# Designing a minibinder for a peptidase M15C domain

Target, a peptidase M15C domain-containing protein from a marine sediment metagenome: MYPYGERSQANLDTCHWELQDLFNEAKKHRNISIICGYRSNEQQAIELEEGSTTLGPGESGHNSDPSNAVDAIPYPTTKEDWEDREYWVEWSSWIKGLAAGLGISIISGFDWDNDFDLDDQKFYDGPHFERMRVKVS

Starting binder, 81 residues: QTLFEQFEEGKLPSKEFIRFLHMMIRILLDDEDFVDDEEKKKQIREAGRKAREEIKAARKNKKALFKAGKELDDKAEELMQ

Backbone model:
């Protein structure tokens, strides 16, 4: 079992309870860093100005309180891992599989994860998970 | 191919490279949780601050932006040792 560090725990505490349940369950199996939860509209504007995001204030799932989105990565993630598209496909698929088992509906930044042939996909979105309404099948 | 190589070859837009560099900074800052040494924590925070400043100054010049990215990459590697 891997306890969250202070920064990660603080970020996760700002997220919707379903995201908290998901990542608390995931942490039982892998070491994970939560790098962003809730982001205020003011902080969103700062990040848009910096080029960290393409979304303006109020446009991100991170802007809901509690946050409807979370950025999470396995710890440690190396430079080589960061640049490896299959790494992020594996990570996103693993979390989505766990979420499905818990009855939690999410979308990831790799929903279009067929970029094995090219490296021009959004690696920046690989950590991103966002809560959706639960679909009844 | 690495994202640095793609950017250098003109295959990756500056906007996407900037986004990648900011994520590298976030990953670097997250390492602070796993370091017990207060001096190392300060070095990590300063490296993140410096990288943000350099990216901002370089954002309209591809060569400067590439150099800022390589400096961040080298510093992150140094601090992870």
């Amino acid at each position: 079992m891997y306890p969250y560090g202070e920064r990660s725990q603080a970020n996760l505490d700002t997220c919707h309870w379903e995201l908290q349940d998901l990542f608390n369950e995931a942490k039982k199996h892998r070491n994970i860093s939560i790098i962003c939860g809730y982001r205020s509209n003011e902080q969103q504007a700062i990040e848009l100005e910096e080029g960290s995001t393409t979304l303006g204030p109020g446009e991100s799932g991170h802007n809901s309180d509690p946050s409807n989105a979370v950025d999470a990565i396995p710890y440690p993630t190396t430079k080589e891992d960061w640049e490896d598209r299959e790494y992020w496909v594996e990570w996103s698929s693993w979390i989505k599989g766990l979420a499905a088992g818990l009855g939690i509906s999410i979308i990831s930044g790799f929903d279009w994860d067929n970029d094995f042939d090219l490296d021009d996909q959004k690696f920046y979105d690989g950590p991103h998970f966002e809560r959706m309404r639960v679909k009844v099948s | 191919q690495t994202l640095f190589e793609q950017f250098e070859e003109g295959k990756l837009p500056s906007k996407e490279f900037i986004r990648f560099l900011h994520m590298m900074i976030r990953i670097l800052l997250d390492d602070e949780d796993f370091v017990d040494d207060e001096e190392k924590k300060k070095q990590i925070r300063e490296a993140g601050r410096k990288a943000r400043e350099e990216i901002k100054a370089a954002r309209k010049n591809k060569k400067a932006l590439f150099k800022a990215g390589k400096e961040l990459d080298d510093k992150a590697e140094e601090l992870m040792q």

The binder's second helix lies across the site. Its middle meets the target's hydrophobic I35, I73 and W82, with target E47 and E50 nearby, and its far end reaches target R7, S8, S33 and Y75. Helices 1, 3 and 4 touch the edges.

All structures, and all gains, losses and ties in binding, are computed rather than measured. Each variant mutates the parent sequence, the best binder so far.

## Helix 2 and its flanking contacts

What is the predicted effect of Q1L+H22F on binding? Decline. Position 1 has no steady target contact either way. In helix 2, F22 still rests against target E50 and S52 but loses histidine's hydrogen bond to the E50 backbone, the likelier cause.

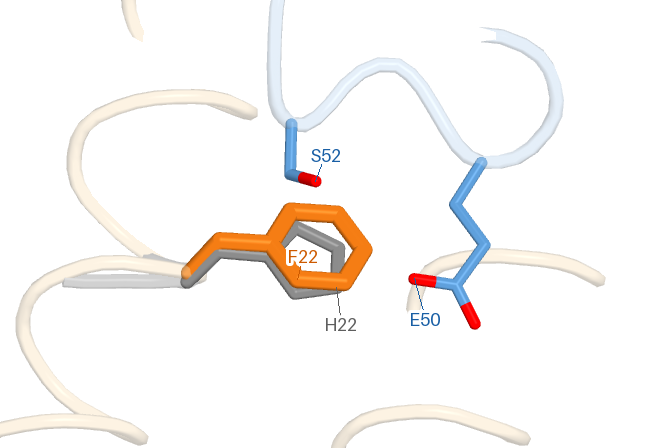
H22F beside target E50 and S52, with the old side chain gray, the new one orange and target residues blue. In every panel, a dashed line is a polar contact in that particular model; the description keeps to bonds found in a majority of the models.

Would D31N+F34H make a stronger or weaker candidate? Stronger, the prediction suggests. Near the end of helix 2, H34 keeps phenylalanine's packing against target Y75 and adds a hydrogen bond to target S33. That may outweigh the bond to Y75 that N31 gives up. Both mutations enter the parent sequence.

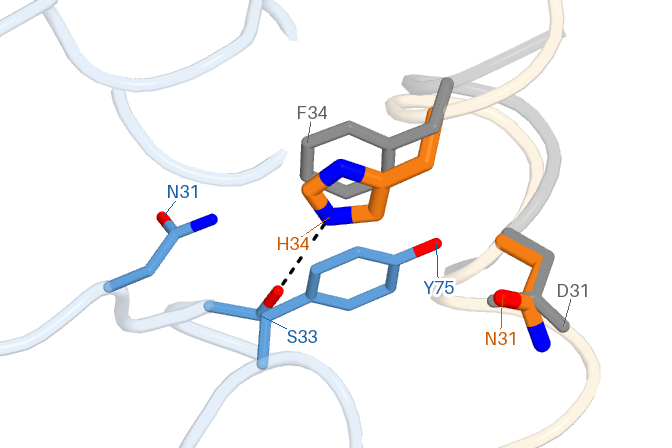
D31N+F34H with the target's N31, S33 and Y75.

Is L3Y+N31E expected to raise or lower affinity? It is expected to raise it. In helix 1, L3 leans on target F123, whereas Y3 lies against target E83 and bonds to it through its own backbone. E31 restores the hydrogen bond to target Y75. Either could help, and both are kept.

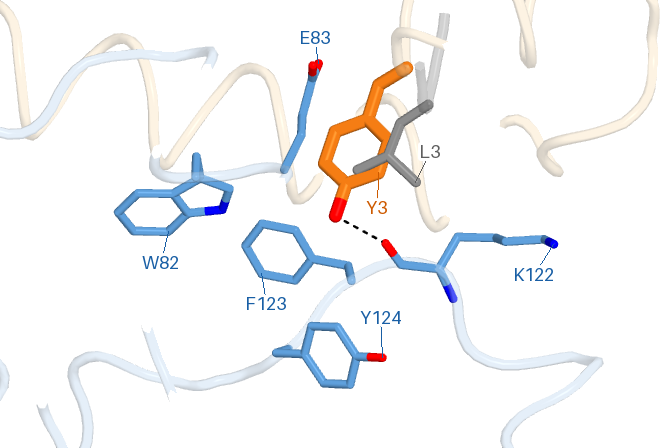
L3Y among target W82, E83, F123 and Y124.

What does I27D+L29V do to binding? Predicted binding weakens. D27 gains a hydrogen bond to target W82, but placing a charge against this hydrophobic patch probably costs more. V29 also loses the backbone hydrogen bond that L29 makes to target R7.

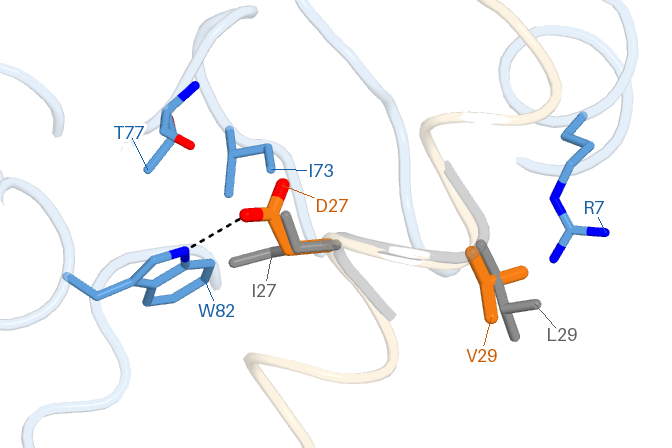
I27D+L29V with target R7, I73, T77 and W82.

Which is modelled to bind more tightly, Y3L+H34F or the parent sequence? The parent sequence. L3 touches target E83 and F123 but lacks the backbone bond to E83, while F34 keeps target Y75 and loses the bond to target S33. These two reversions suggest that at least one of Y3 and H34 matters.

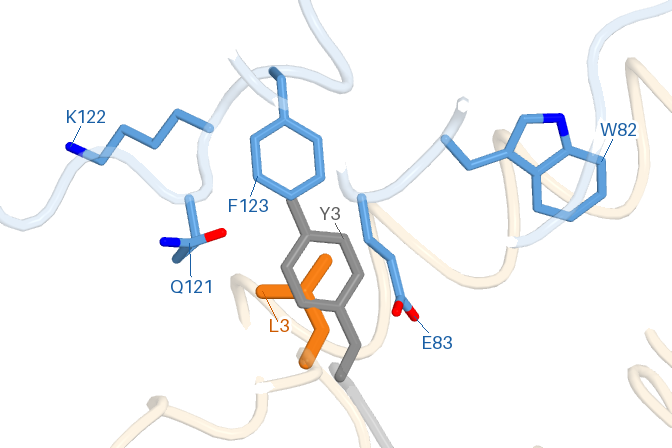
Y3L near target W82, E83 and F123.

Does R19Q+R26K affect predicted binding? It doesn't appear to, and the parent sequence stays. In helix 2, Q19 lies against target F123 as arginine does. K26 remains beside target I35 and R39 but loses salt bridges to target E47 and D71, so those bridges may contribute little overall.

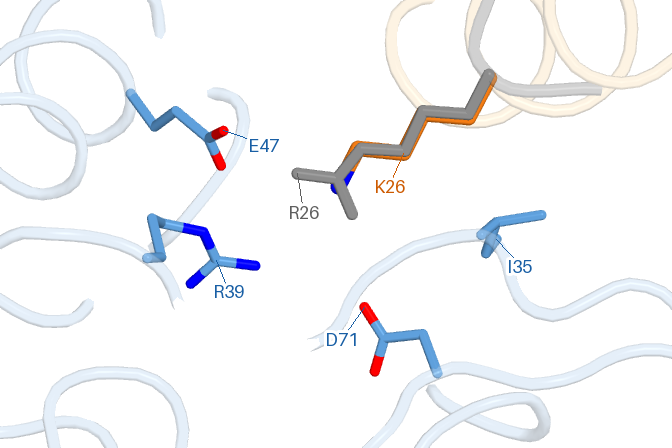
R26K with target I35, R39, E47 and D71.

How would one word sum up the computed effect of D33Q+D73M? Improvement. Q33 keeps its contact with target R7 and hydrogen bonds to target S8, though it loses other backbone bonds there. In helix 4, M73 trades a salt bridge with target K79 for packing across K79, W82 and E83. A flexible nonpolar chain plausibly suits that surface, but the credit cannot be divided. Both are carried forward.

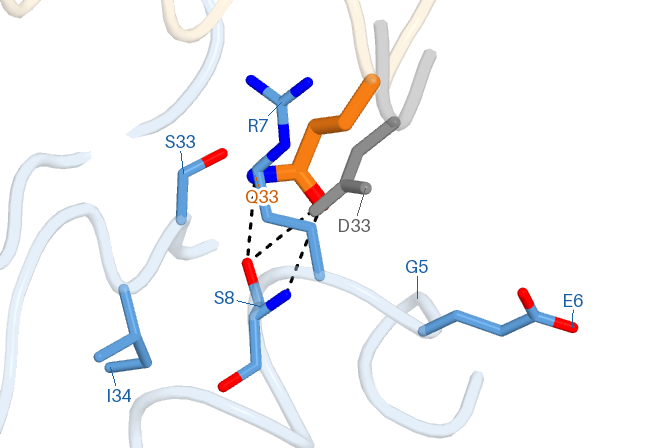
D33Q beside target G5, R7, S8 and S33.

## The N-terminal segment and surrounding helices

Is Y3E+R59M a stronger or weaker candidate? Weaker, by prediction. In the current parent sequence, Y3 packs against target E83, R85 and F123 and bonds to the target's Y124 backbone. E3 loses these contacts and brings a negative charge near E83, which probably outweighs its backbone bond there. In helix 3, M59 swaps a hydrogen bond to the target's E49 backbone for contact with target E50.

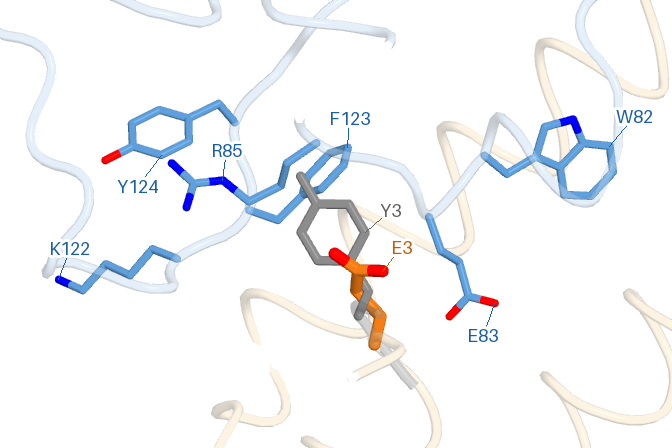
Y3E among target E83, R85, F123 and Y124.

Should L12W+R19A enhance or reduce affinity? It is expected to reduce it. L12, in the loop after helix 1, sits against target Q121 and K122. The bulkier tryptophan meets target F123 instead, while A19 only grazes F123. Helix 1 also loses several hydrogen bonds, perhaps because the loop fits less well.

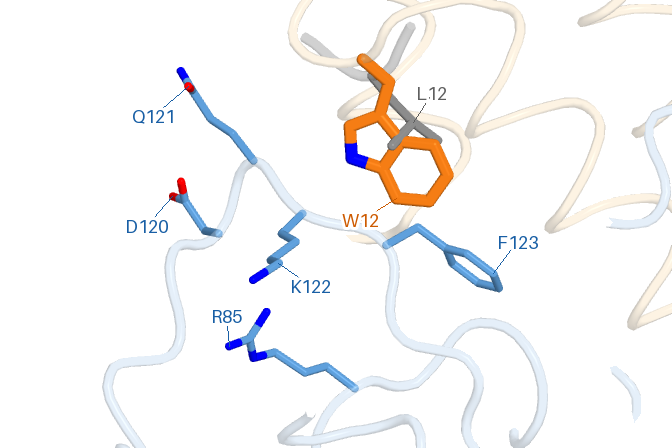
L12W near target Q121, K122 and F123.

What follows from K11E+R52A? Binding weakens in the model. Two salt bridges disappear: loop residue K11 to target D120, and helix 3 residue R52 to target E50. E11 only brushes target K122, and A52 has no lasting contact. These acidic target residues seem to favor positive partners, though either loss could dominate.

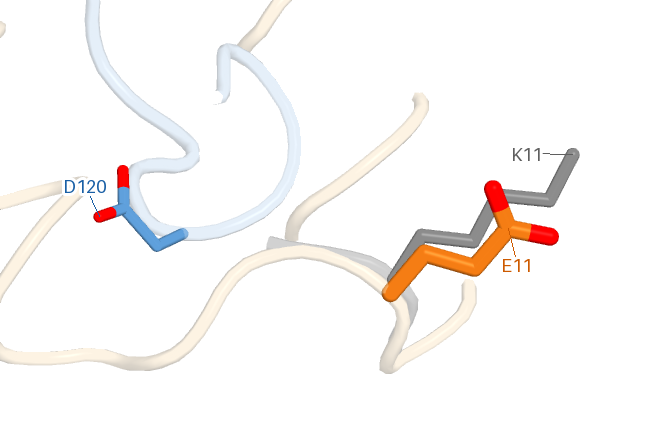
K11E beside target D120.

Does R59S+M73L or the parent sequence have the tighter predicted binding? Neither; they look equivalent, so the parent sequence stays. S59 gives up the bond to the target's E49 backbone, suggesting it is dispensable. L73 loses target E83 but still covers target K79 and W82, apparently serving much as methionine does.

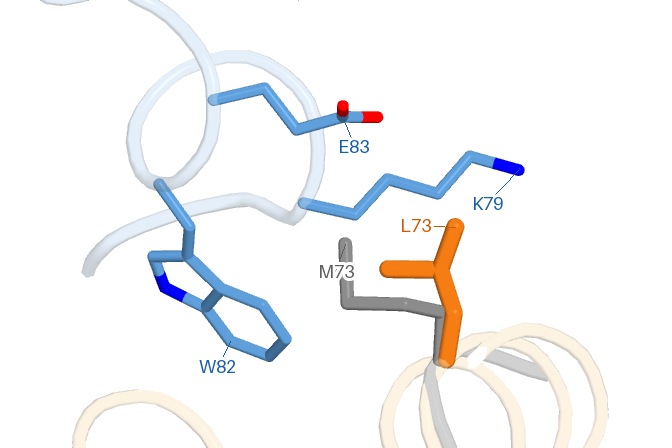
M73L against target K79, W82 and E83.

## The middle of helix 2 and the rim

Does R19N+H22F change binding? It seems to: predicted binding weakens greatly. N19 makes only glancing contact with target F123. F22 touches target E50, G51 and S52 but again cannot bond to the E50 backbone. Both variants containing H22F fare worse, which casts suspicion on it without isolating it.

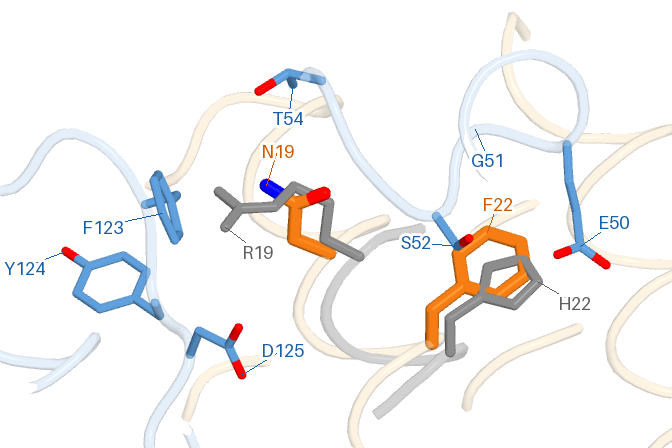
R19N+H22F with target E50, G51, S52 and F123.

What verdict describes the modelled effect of L12R+E77N? Decline. R12 scarcely reaches target Q121 and loses contact with target K122, whose positive charge may repel it. In helix 4, N77 still touches target K79 but has no charge to sustain the salt bridge.

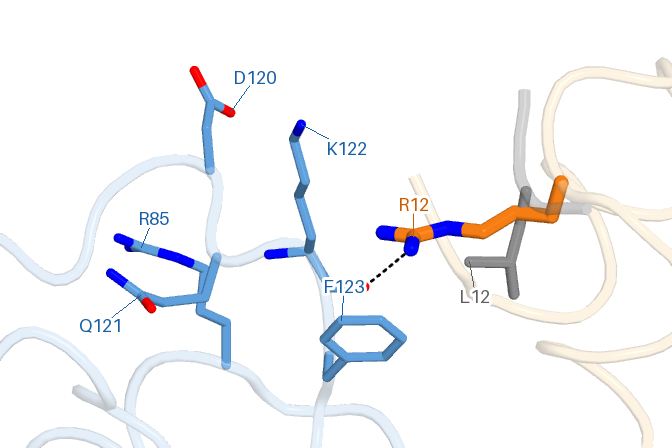
L12R near target D120, Q121 and K122.

Would R19F+F20Y be a stronger or weaker candidate? Neither; its predicted binding is about the same, and it is not adopted. F19 extends from target F123 to S52, T53 and D125. Y20 keeps target W82 and F123 and adds hydrogen bonds to W82 and the target's Y124 backbone. Meanwhile, binder Y3 loses target R85 and F123, so gains and losses may cancel.

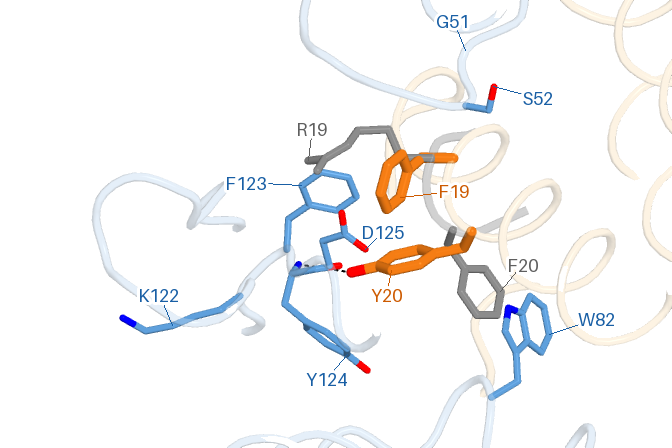
R19F+F20Y among target S52, W82, F123 and Y124.

Is H22E+I27L expected to help or harm affinity? It is expected to harm it severely. L27 keeps isoleucine's contacts with target I73, W82 and W88. E22 loses both its packing and its backbone bond at target E50. Repulsion between the two glutamates is a plausible cause, although leucine's different shape could contribute.

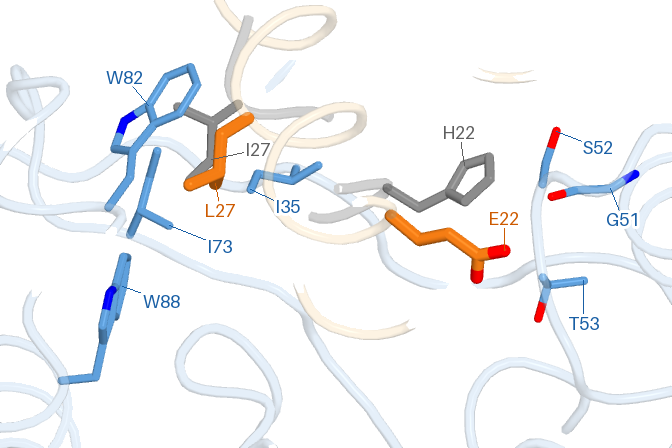
H22E+I27L with target G51, S52, I73, W82 and W88.

What is the consequence of T2E+K11E? Computed binding becomes weaker. At the N-terminus, T2 packs against and hydrogen-bonds to target E83, whereas E2 makes only a backbone bond. E11 again forfeits the salt bridge to target D120. Both mutations add negative charge near acidic residues, a likely mismatch.

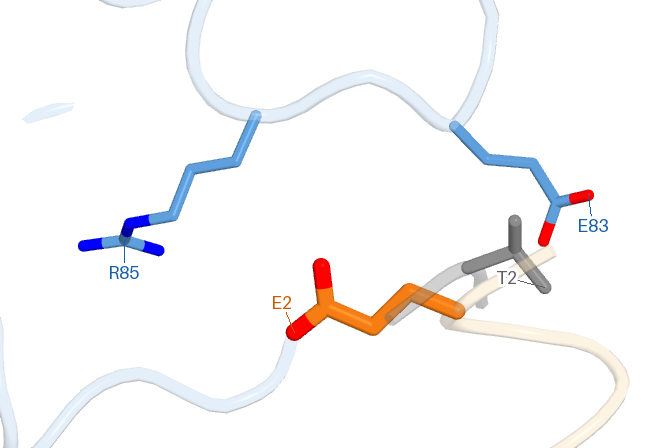
T2E beside target E83 and R85.

Which is predicted to hold the target more tightly, Q33R+R52K or the parent sequence? The parent sequence. K52 preserves the salt bridge to target E50, making position 33 the likelier problem. R33 bonds to the target's I34 backbone but loses the bonds to target S8 and puts a positive charge beside target R7.

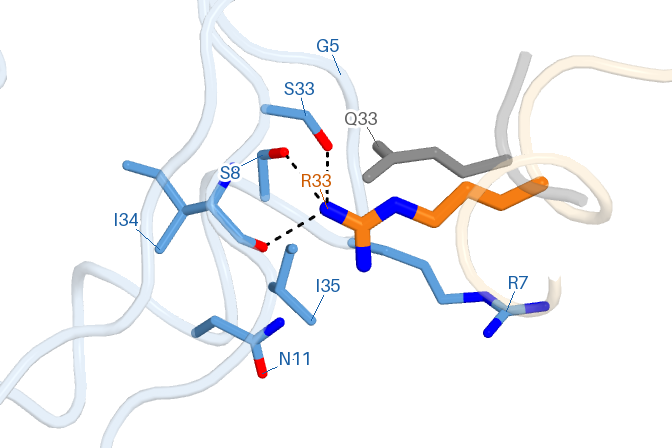
Q33R among target R7, S8 and I34.

## The whole interface

The best design overall carries L3Y+D31E+D33Q+F34H+D73M. It is predicted to bind far better than the start, with a confidently modelled interface.

Final binder: QTYFEQFEEGKLPSKEFIRFLHMMIRILLDEEQHVDDEEKKKQIREAGRKAREEIKAARKNKKALFKAGKELMDKAEELMQ

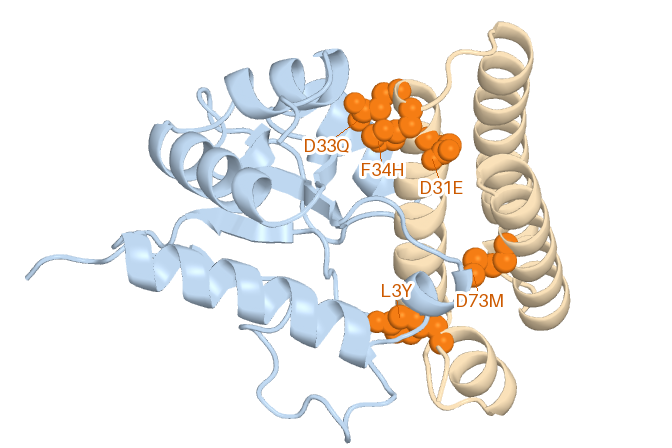
The final complex, with the target pale blue, the binder pale orange and side chains that differ from the start as orange spheres.

What does this target want from a binder? Mutations were only tested in pairs, so preferences at individual positions are inferences. The predictions favor a hydrophobic center, with binder F20, M23, M24 and I27 covering the patch around target W82, W88 and F123, and methionine or leucine at 73 alongside. Tyrosine at 3 and leucine at 12 suit the neighboring edge.

Around that center, they favor well-placed hydrogen bonds: binder H22 to the target's E50 backbone, E31 to target Y75, Q33 to target S8 and H34 to target S33. Every variant replacing H22 fares worse. At the rim, they favor positive residues at 11 and 52, facing target D120 and E50, and glutamate at 77, facing target K79.

Position 19 tolerates glutamine or phenylalanine, which keep contact with target F123, and the arginines at 26 and 59 appear replaceable. The predictions argue against acidic residues at 2, 3, 11, 22 and 27, arginine at 12 or 33, tryptophan at 12, and phenylalanine at 22.